The target is a coiled-coil protein from Legionella.

Target sequence: MSKFPHKNPAELHRYFSQLSLDKLIEINHSYGPHFESLESRIDKCQLDLINANRRLTQLQMLKQTHQQNYEDVEAREAEYQSSLQSVLADSNPIDRYIGRQAVGTSPMVAYAAESQSIMTKISDVSQLIIDLTNTIAALEQKKTAAVSELRILNRVIEEQKRLMPEPTSSQLAL

Starting binder sequence: QVVNWEDILVRDGESAEGLERYLEEAERAGEGDTSVARIYRRRLRRRRLREAAEDDDDFEDEYDD

Here is the predicted structure of the unmutated complex.
Amino acid sequence: MSKFPHKNPAELHRYFSQLSLDKLIEINHSYGPHFESLESRIDKCQLDLINANRRLTQLQMLKQTHQQNYEDVEAREAEYQSSLQSVLADSNPIDRYIGRQAVGTSPMVAYAAESQSIMTKISDVSQLIIDLTNTIAALEQKKTAAVSELRILNRVIEEQKRLMPEPTSSQLAL
Amino acid sequence: QVVNWEDILVRDGESAEGLERYLEEAERAGEGDTSVARIYRRRLRRRRLREAAEDDDDFEDEYDD
């Protein structure tokens, strides 16, 4: 976003040319807070991007560690299935019901749920990285737009200075 | 009196020493509380933070026993 988003270069030159030199200098100084704000926002996004990349790395390492546990989970699933079969083979229906509740749930189902949770977190952080990258690019474009306005402003300032008589040496300190 | 904003923005890669020299000169001239000085202080702080982070990033991990 620039300070004069609704004026093309010719309109902006015409607008500035109608202003006094003092006003043009005031406008030049007003860009200071604008650039301060843009640089602050870029810095914040860049820090957030660094943190997001670190989190992505941590999640990718977690995914790898999680995948390395697969064989252990497979073994626990085999024990779960054996216990379940033993309970279901009991001829007493009350004992089957109680035993089924005691056996619990499949370790492989829990493993798959955790796998999905990790992948969801990776997807979310990856999207955040994209969003931050796009925001930084947009803020840099706003800096470029403001510089383009300043080039026009500075040209008008120089044009007006050429129309002024050269000051005496006591006035050169202005 | 006119600030050359484009020149200031291009100097984003200015050395820490150069930024410090500018800020010292600005303070002597009574210009230490201008937008330019505030921009340069932010850049100096950011550069120092990046240098500190780079030192931390040199830590080497062991993956194998």

Every structure and binding outcome here is predicted by computation, and none has been measured.

Problem: Suppose D57F were present in the starting design, our initial baseline. Would the binder be predicted to bind the target more poorly?

Solution: No, about as well as before, so the baseline stays. The binder's Asp57, in helix 3, forms a salt bridge with the target's Arg54. Phenylalanine has no charge to keep that pairing and finds no lasting contact of its own. The bridge therefore seems to contribute little.

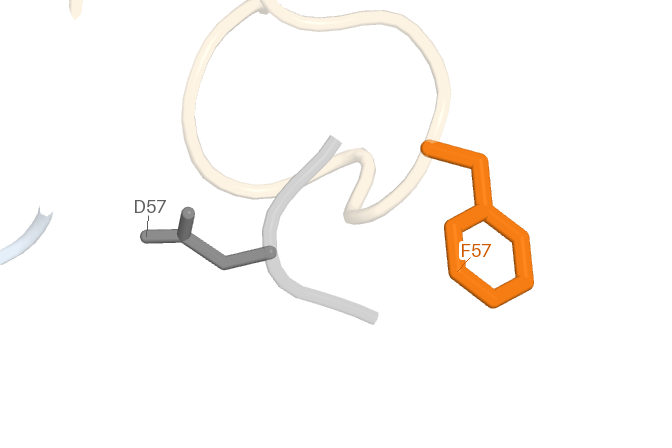
D57F is shown with the old binder laid onto the new pose, the old side chain gray and the new one orange, and no target residue near enough to appear in blue. Here and below, any dashes link polar atoms that lie close in one sampled model; the discussion ignores those that don't recur across predictions.

Problem: If I introduce R43I, does predicted binding go down?

Solution: Yes, it drops, and the mutation is discarded. The binder's Arg43, in helix 3, makes a salt bridge with the target's Glu39. With isoleucine there, the binder cannot be placed reliably on the target, so no new contacts can be read. One plausible cause is that a branched hydrocarbon offers the glutamate neither a positive charge nor a hydrogen bond.

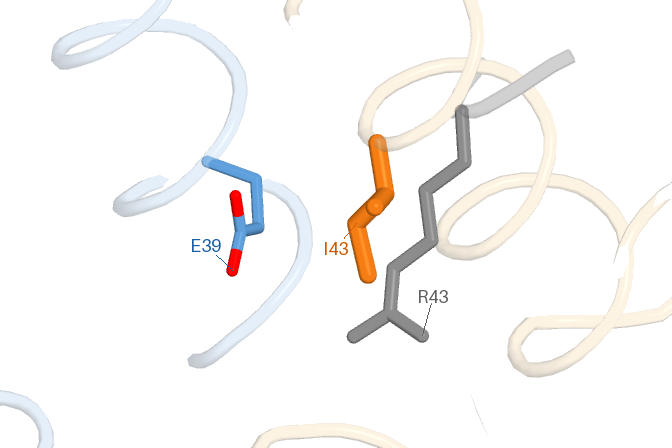
R43I is shown with the target's Glu39.

Problem: Is the V3N variant expected to be a stronger binder than the baseline?

Solution: No, far weaker, and it is rejected. The binder's Val3 lies in the loop before helix 1, where its backbone hydrogen-bonds to the target's Asn28. The asparagine candidate has no trustworthy modelled arrangement. Asparagine has the same backbone groups, so the effect may be indirect: valine branches close to the backbone and favors an extended chain, which could hold this loop in shape.

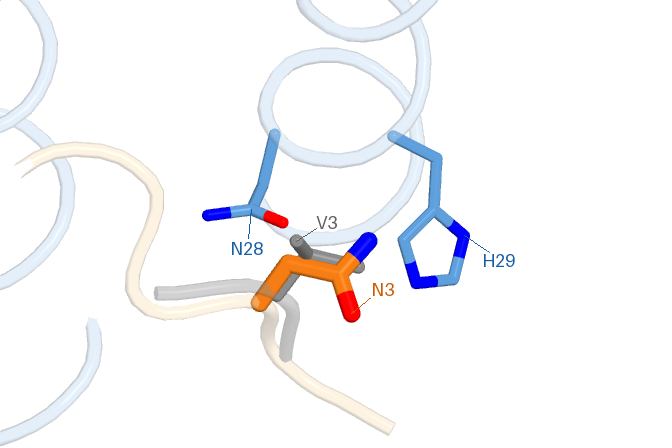
V3N is shown with the target's Asn28 and His29.

Problem: Suppose R42W were present. Would the modelled binding become poorer?

Solution: No, it is about as good as before, and Arg42 is retained. This arginine in the binder's helix 3 rests against the target's Glu39 and Ser40. The broad tryptophan ring touches those residues and reaches Glu36 and Asp43 too. The extra coverage may be offset by the loss of a positive charge beside an acidic surface.

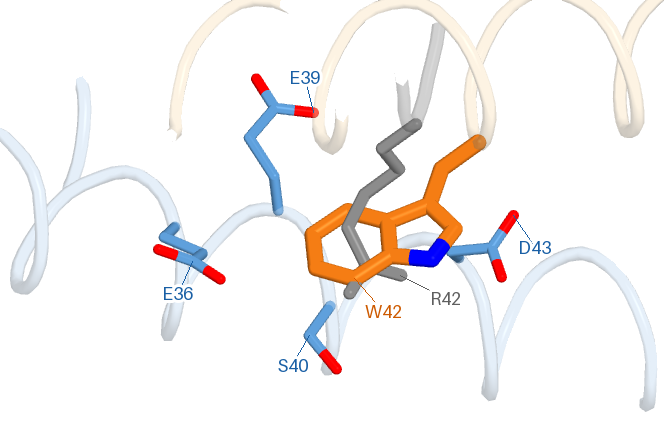
R42W is shown with the target's Glu36, Glu39, Ser40 and Asp43.

Problem: If I introduce Q1S, does the computed binding fall?

Solution: No, it holds steady, and the baseline is unchanged. Gln1, at the tip of the binder's opening loop, leans against the target's Ile25 and makes a backbone hydrogen bond to the target's His29. The shorter serine gives up Ile25 but keeps the hydrogen bond, suggesting that the contact with Ile25 is dispensable.

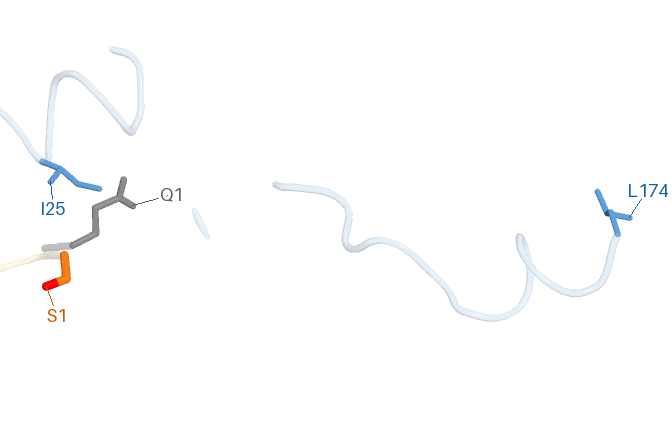
Q1S is shown with the target's Ile25 and Leu174.

Problem: Is the L9M variant predicted to bind more strongly than the baseline?

Solution: Yes, more strongly, and it becomes the new baseline. The binder's Leu9, in helix 1, sits against the target's Phe35. Methionine keeps that contact and extends to the target's Glu39, Lys143 and Val147. Elsewhere, the binder's Glu6 settles against the target's Arg151, and the binder's Arg46 against the target's Gln46. Methionine is hydrophobic like leucine but longer and unbranched, which probably lets it follow this surface more closely.

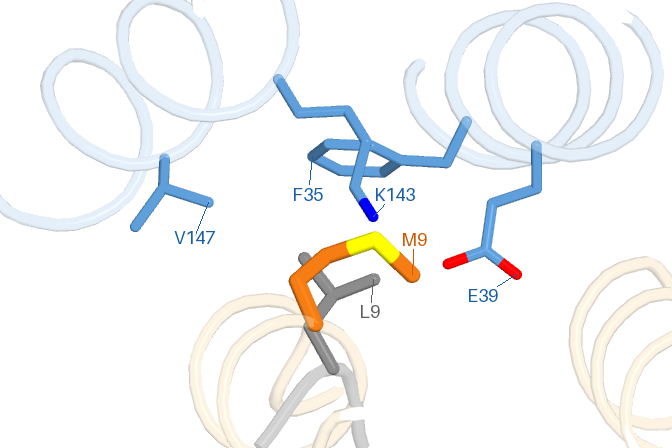
L9M is shown with the target's Phe35, Glu39, Lys143 and Val147.

Problem: Suppose Q1N were added to the baseline, which now carries L9M. Would predicted binding suffer?

Solution: No, it stays about level, and the mutation is not carried forward. In this baseline, the binder's Gln1 holds the target only through its backbone hydrogen bond to His29. Asparagine, a shorter amide, does the same. The binder's Arg46 loses its hydrogen bond and packing with the target's Gln46, apparently at little cost.

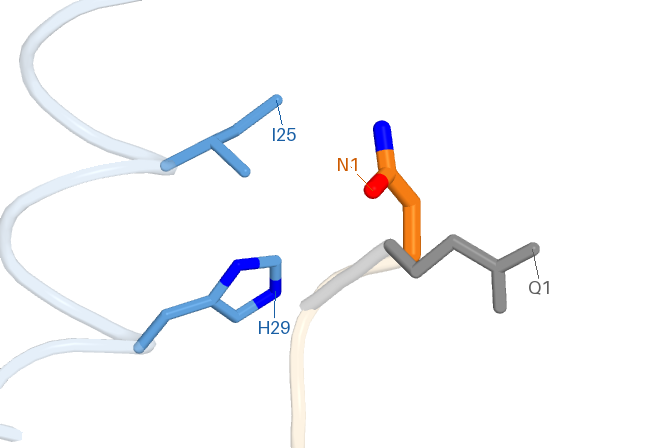
Q1N is shown with the target's Ile25 and His29.

Problem: If I introduce Q1R instead, does the expected binding go down?

Solution: No, it is essentially unchanged, so Gln1 stays. Arginine at the binder's tip preserves the backbone hydrogen bond to the target's His29, while the binder's Arg46 stops resting against the target's Gln46. Small, amide and positively charged side chains all fare alike at position 1, as one would expect if the backbone does the work.

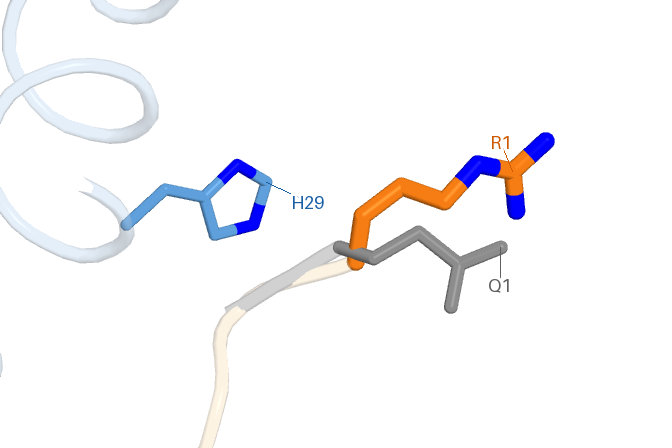
Q1R is shown with the target's His29.

Problem: Is the E6D variant a stronger predicted binder than the baseline?

Solution: No, weaker, and it is set aside. The binder's Glu6, in helix 1, lies against the target's Val147 and Arg151 and forms a salt bridge with that arginine. Aspartate keeps all of these, so the contacts do not explain the decline. Its shorter reach may strain the pairing, or its lower preference for helices may unsettle helix 1.

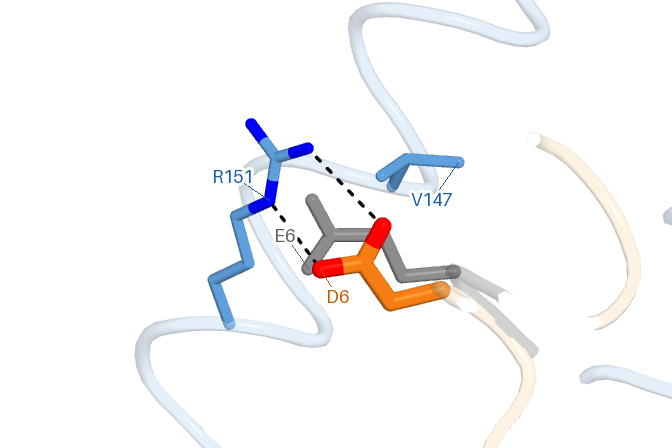
E6D is shown with the target's Val147 and Arg151.

Problem: Suppose R38K were present. Would this be a poorer binder in the prediction?

Solution: No, it is comparable, and the baseline keeps Arg38. This residue in the binder's helix 3 lies alongside the target's Glu36 and forms a salt bridge with it. Lysine reproduces both the packing and the bridge. A long, positively charged side chain seems sufficient, with no special need for arginine's flat head group.

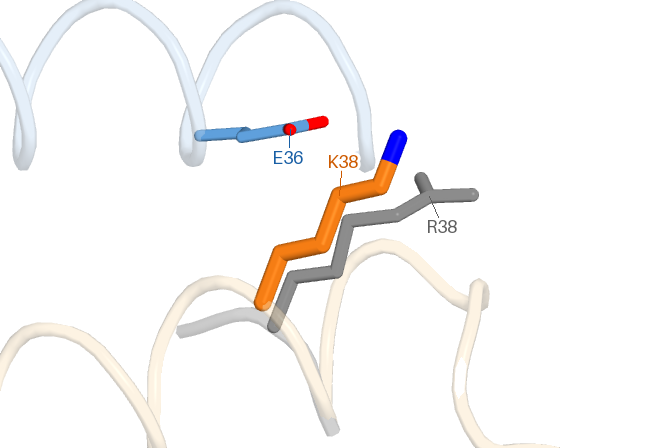
R38K is shown with the target's Glu36.

Problem: If I introduce R43Y, does modelled binding drop?

Solution: No, it goes up, and R43Y joins L9M in the baseline. The binder's Arg43 pairs with the target's Glu39 but also lies near the target's Lys143, another positive charge. Tyrosine hydrogen-bonds to Glu39 and rests against it. It probably helps by relieving the repulsion while still giving the glutamate a polar partner, which isoleucine cannot do.

Nearby contacts shift too. The binder's Ser35 now nestles against the target's Glu36, and the binder's Arg42 against Glu39, while its Arg46 hydrogen-bonds to the backbone of Glu39. In helix 1, Met9 lets go of the target's Glu39 and Val147, and Glu6 loses its packing against the target's Arg151.

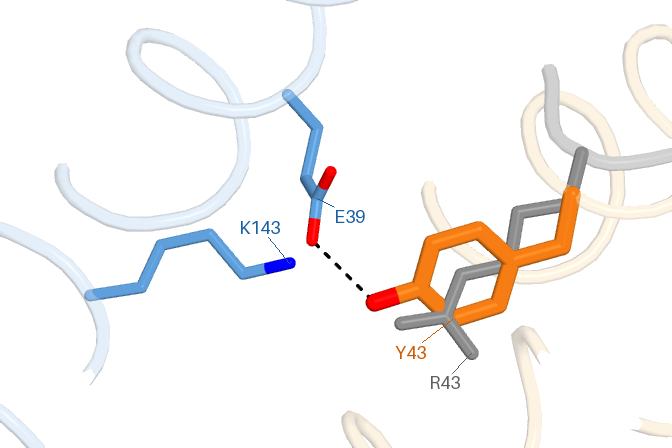
R43Y is shown with the target's Glu39 and Lys143.

Problem: Is the G18E variant expected to bind more strongly than the L9M/R43Y baseline?

Solution: Yes, more strongly, so the baseline becomes L9M/G18E/R43Y. Position 18 is in the binder's helix 2, and neither glycine nor glutamate there makes a persistent contact with the target. The interface thus offers no explanation. Glycine is flexible and tends to destabilize helices, whereas glutamate suits them, so a steadier binder fold is a reasonable guess.

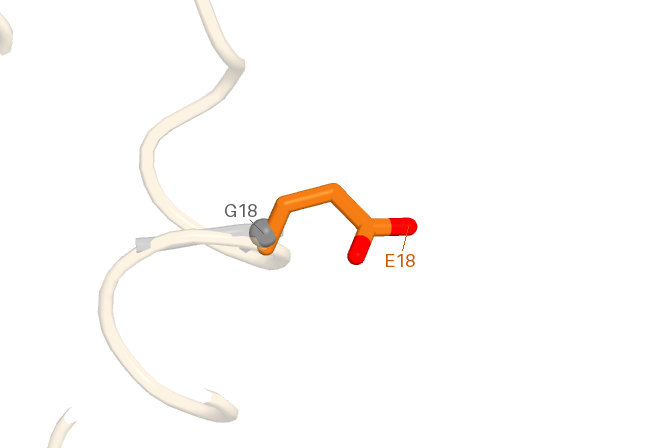
G18E is shown with no target residue close enough to be drawn.

Problem: Suppose L49R were present. Would the binder's predicted hold on the target weaken?

Solution: No, it remains much the same, and the mutation is not adopted. The binder's Leu49, in helix 3, has no regular partner on the target. Arginine reaches across to form a salt bridge with the target's Asp43 and to touch its Leu47. The charges match, but an exposed salt bridge competes with water and may bring little net benefit.

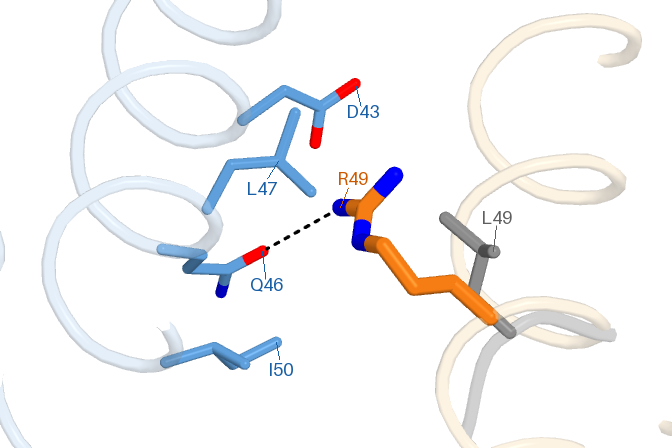
L49R is shown with the target's Asp43, Gln46, Leu47 and Ile50.

Problem: If I introduce D12E, does computed binding decline?

Solution: No, it holds level, and Asp12 remains. In the current baseline, this residue of the binder's helix 1 does not consistently touch the target, and neither does glutamate in its place. The mutation keeps the negative charge and adds a little length, which seems to matter little without a partner.

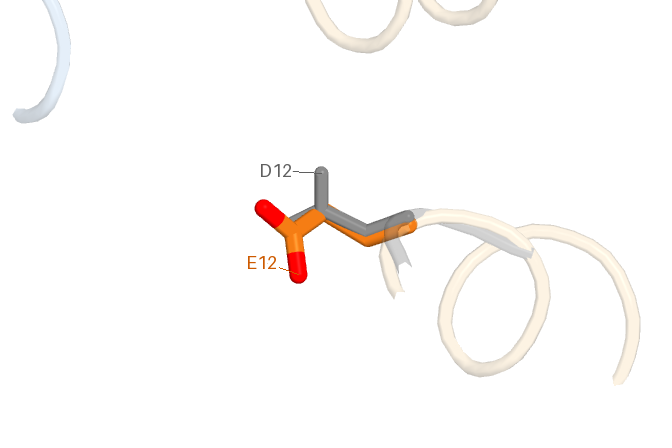
D12E is shown with no target residue close enough to be drawn.

Problem: Is the I8V variant modelled as a stronger binder than the baseline?

Solution: No, equivalent, so the baseline stands. The binder's Ile8 is in helix 1, next to Met9, yet neither it nor valine engages the target in a sustained way. Valine is a slightly smaller side chain of the same branched, hydrophobic kind, and the binder appears to absorb the trim.

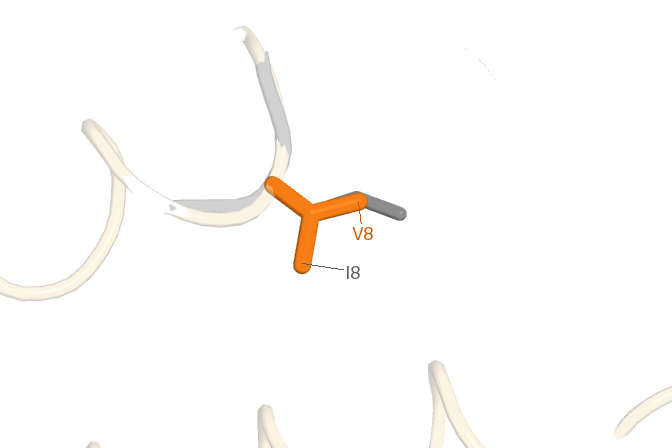
I8V is shown with no target residue close enough to be drawn.

Problem: Suppose V2S were present. Would the binder be expected to bind more poorly?

Solution: Yes, more poorly, and Val2 is kept. This valine in the binder's opening loop makes a hydrophobic contact with the target's Ile157. Serine loses it and lies against the target's Asn28 instead. A new salt bridge between the binder's Arg45 and the target's Asp43 does not make up the difference. The likely cost is that a small polar side chain cannot cover the isoleucine as valine does.

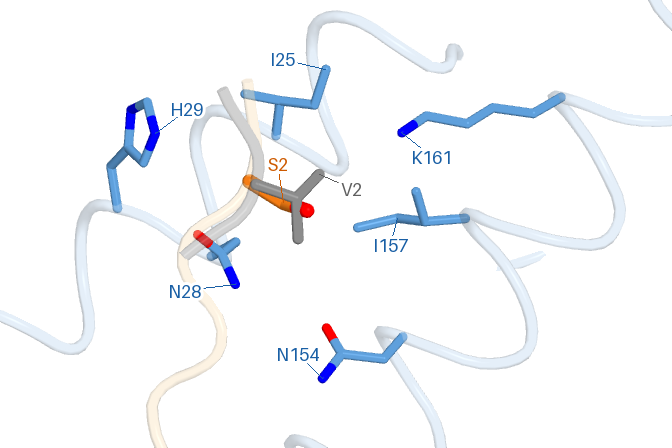
V2S is shown with the target's Ile25, Asn28, His29, Asn154, Ile157 and Lys161.

Problem: If I introduce E60D, does predicted binding go down?

Solution: No, it holds steady, and the baseline is left as it is. The binder's Glu60 lies far along helix 3, and neither acid forms a stable contact with the target there. The same shortening weakens predicted binding at position 6, which suggests that its cost depends on the residue's surroundings.

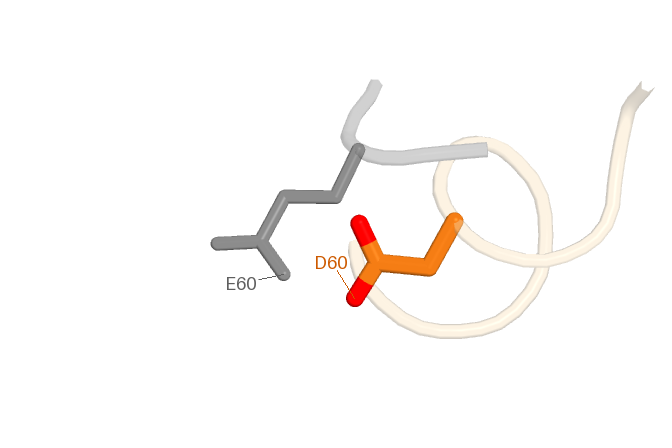
E60D is shown with no target residue close enough to be drawn.

Problem: Is the V3L variant computed to be a stronger binder than the baseline?

Solution: No, much weaker, and it is discarded. Leucine in the binder's loop keeps valine's backbone hydrogen bond to the target's Asn28 and adds contact with the target's His29. The binder's Val2 also comes to touch the target's Ile25. These gains do not account for so large a loss. Since asparagine also fares badly, and both replacements branch farther from the backbone than valine, shape may matter more here than hydrophobicity.

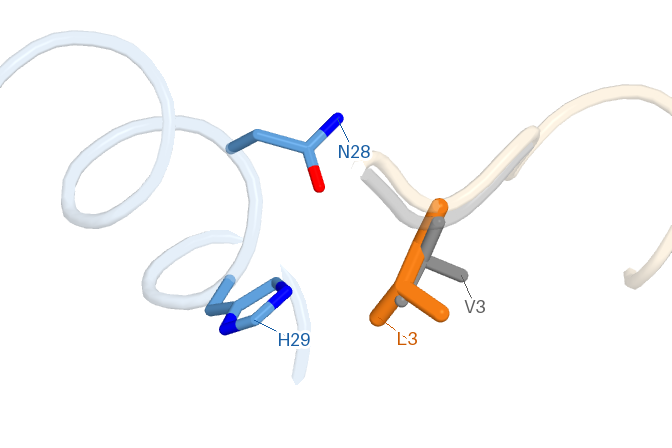
V3L is shown with the target's Asn28 and His29.

Problem: Suppose W5T were present. Would the predicted binding be poorer?

Solution: Yes, far poorer, so Trp5 stays. This tryptophan in the binder's helix 1 fits against the target's Tyr31, Gly32, Phe35 and Leu150, and hydrogen-bonds to the backbone of the target's Asn28. With threonine, no dependable picture of the complex emerges. Threonine is much too small to span that largely hydrophobic patch, so the mutation probably removes a central anchor.

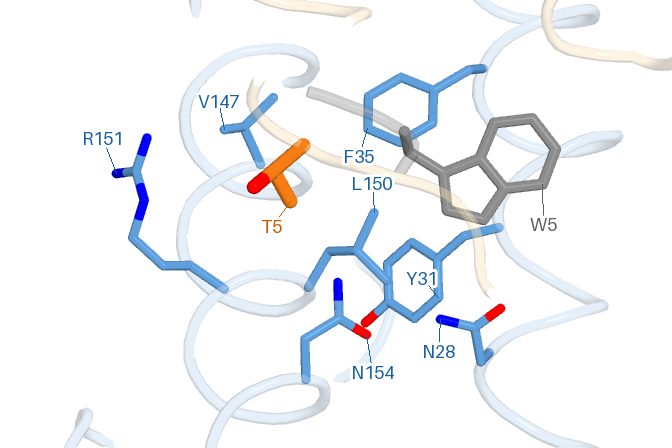
W5T is shown with the target's Asn28, Tyr31, Phe35, Val147, Leu150, Arg151 and Asn154.

The best design overall is L9M/G18E/R43Y. It is predicted to bind far better than the starting design, and its interface is modelled with confidence.

Final binder sequence: QVVNWEDIMVRDGESAEELERYLEEAERAGEGDTSVARIYRRYLRRRRLREAAEDDDDFEDEYDD

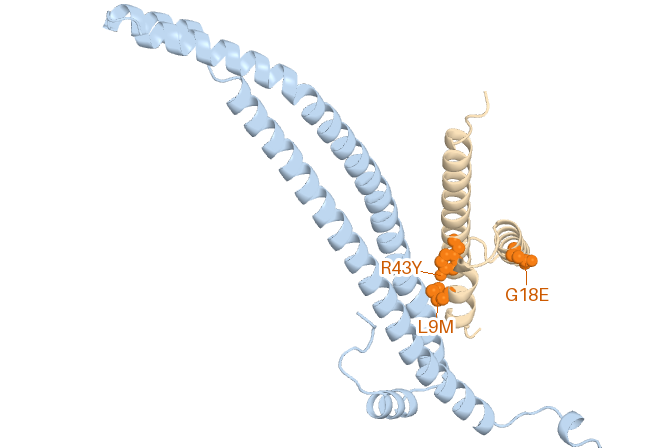
The whole final complex is shown with the target in pale blue, the binder in pale orange, and the side chains that differ from the start as orange spheres.

For this target, the predictions favor a hydrophobic anchor built from the binder's opening loop and helix 1. Position 5 calls for tryptophan's large ring against the target's Tyr31, Gly32, Phe35 and Leu150, and position 9 does better with methionine than leucine beside the target's Phe35. Position 2 favors a hydrophobic side chain against the target's Ile157, position 3 favors valine where the backbone meets the target's Asn28, and position 6 favors glutamate opposite the target's Arg151.

Along the binder's helix 3, the predictions favor positive charges and hydrogen-bond donors facing the target's acidic Glu36, Glu39 and Asp43. The binder's Ser35, Arg38, Arg42 and Arg46 supply these, with lysine acceptable at 38 and tryptophan tolerated at 42. Position 43 does best with tyrosine, which engages the target's Glu39 without bringing a positive charge near its Lys143. Away from the interface, glutamate is preferred to glycine at binder position 18, while positions 1, 8, 12, 49, 57 and 60 tolerate the mutations tried.

The choices to avoid, on these predictions, are serine at binder position 2, asparagine or leucine at 3, threonine at 5, aspartate at 6 and isoleucine at 43.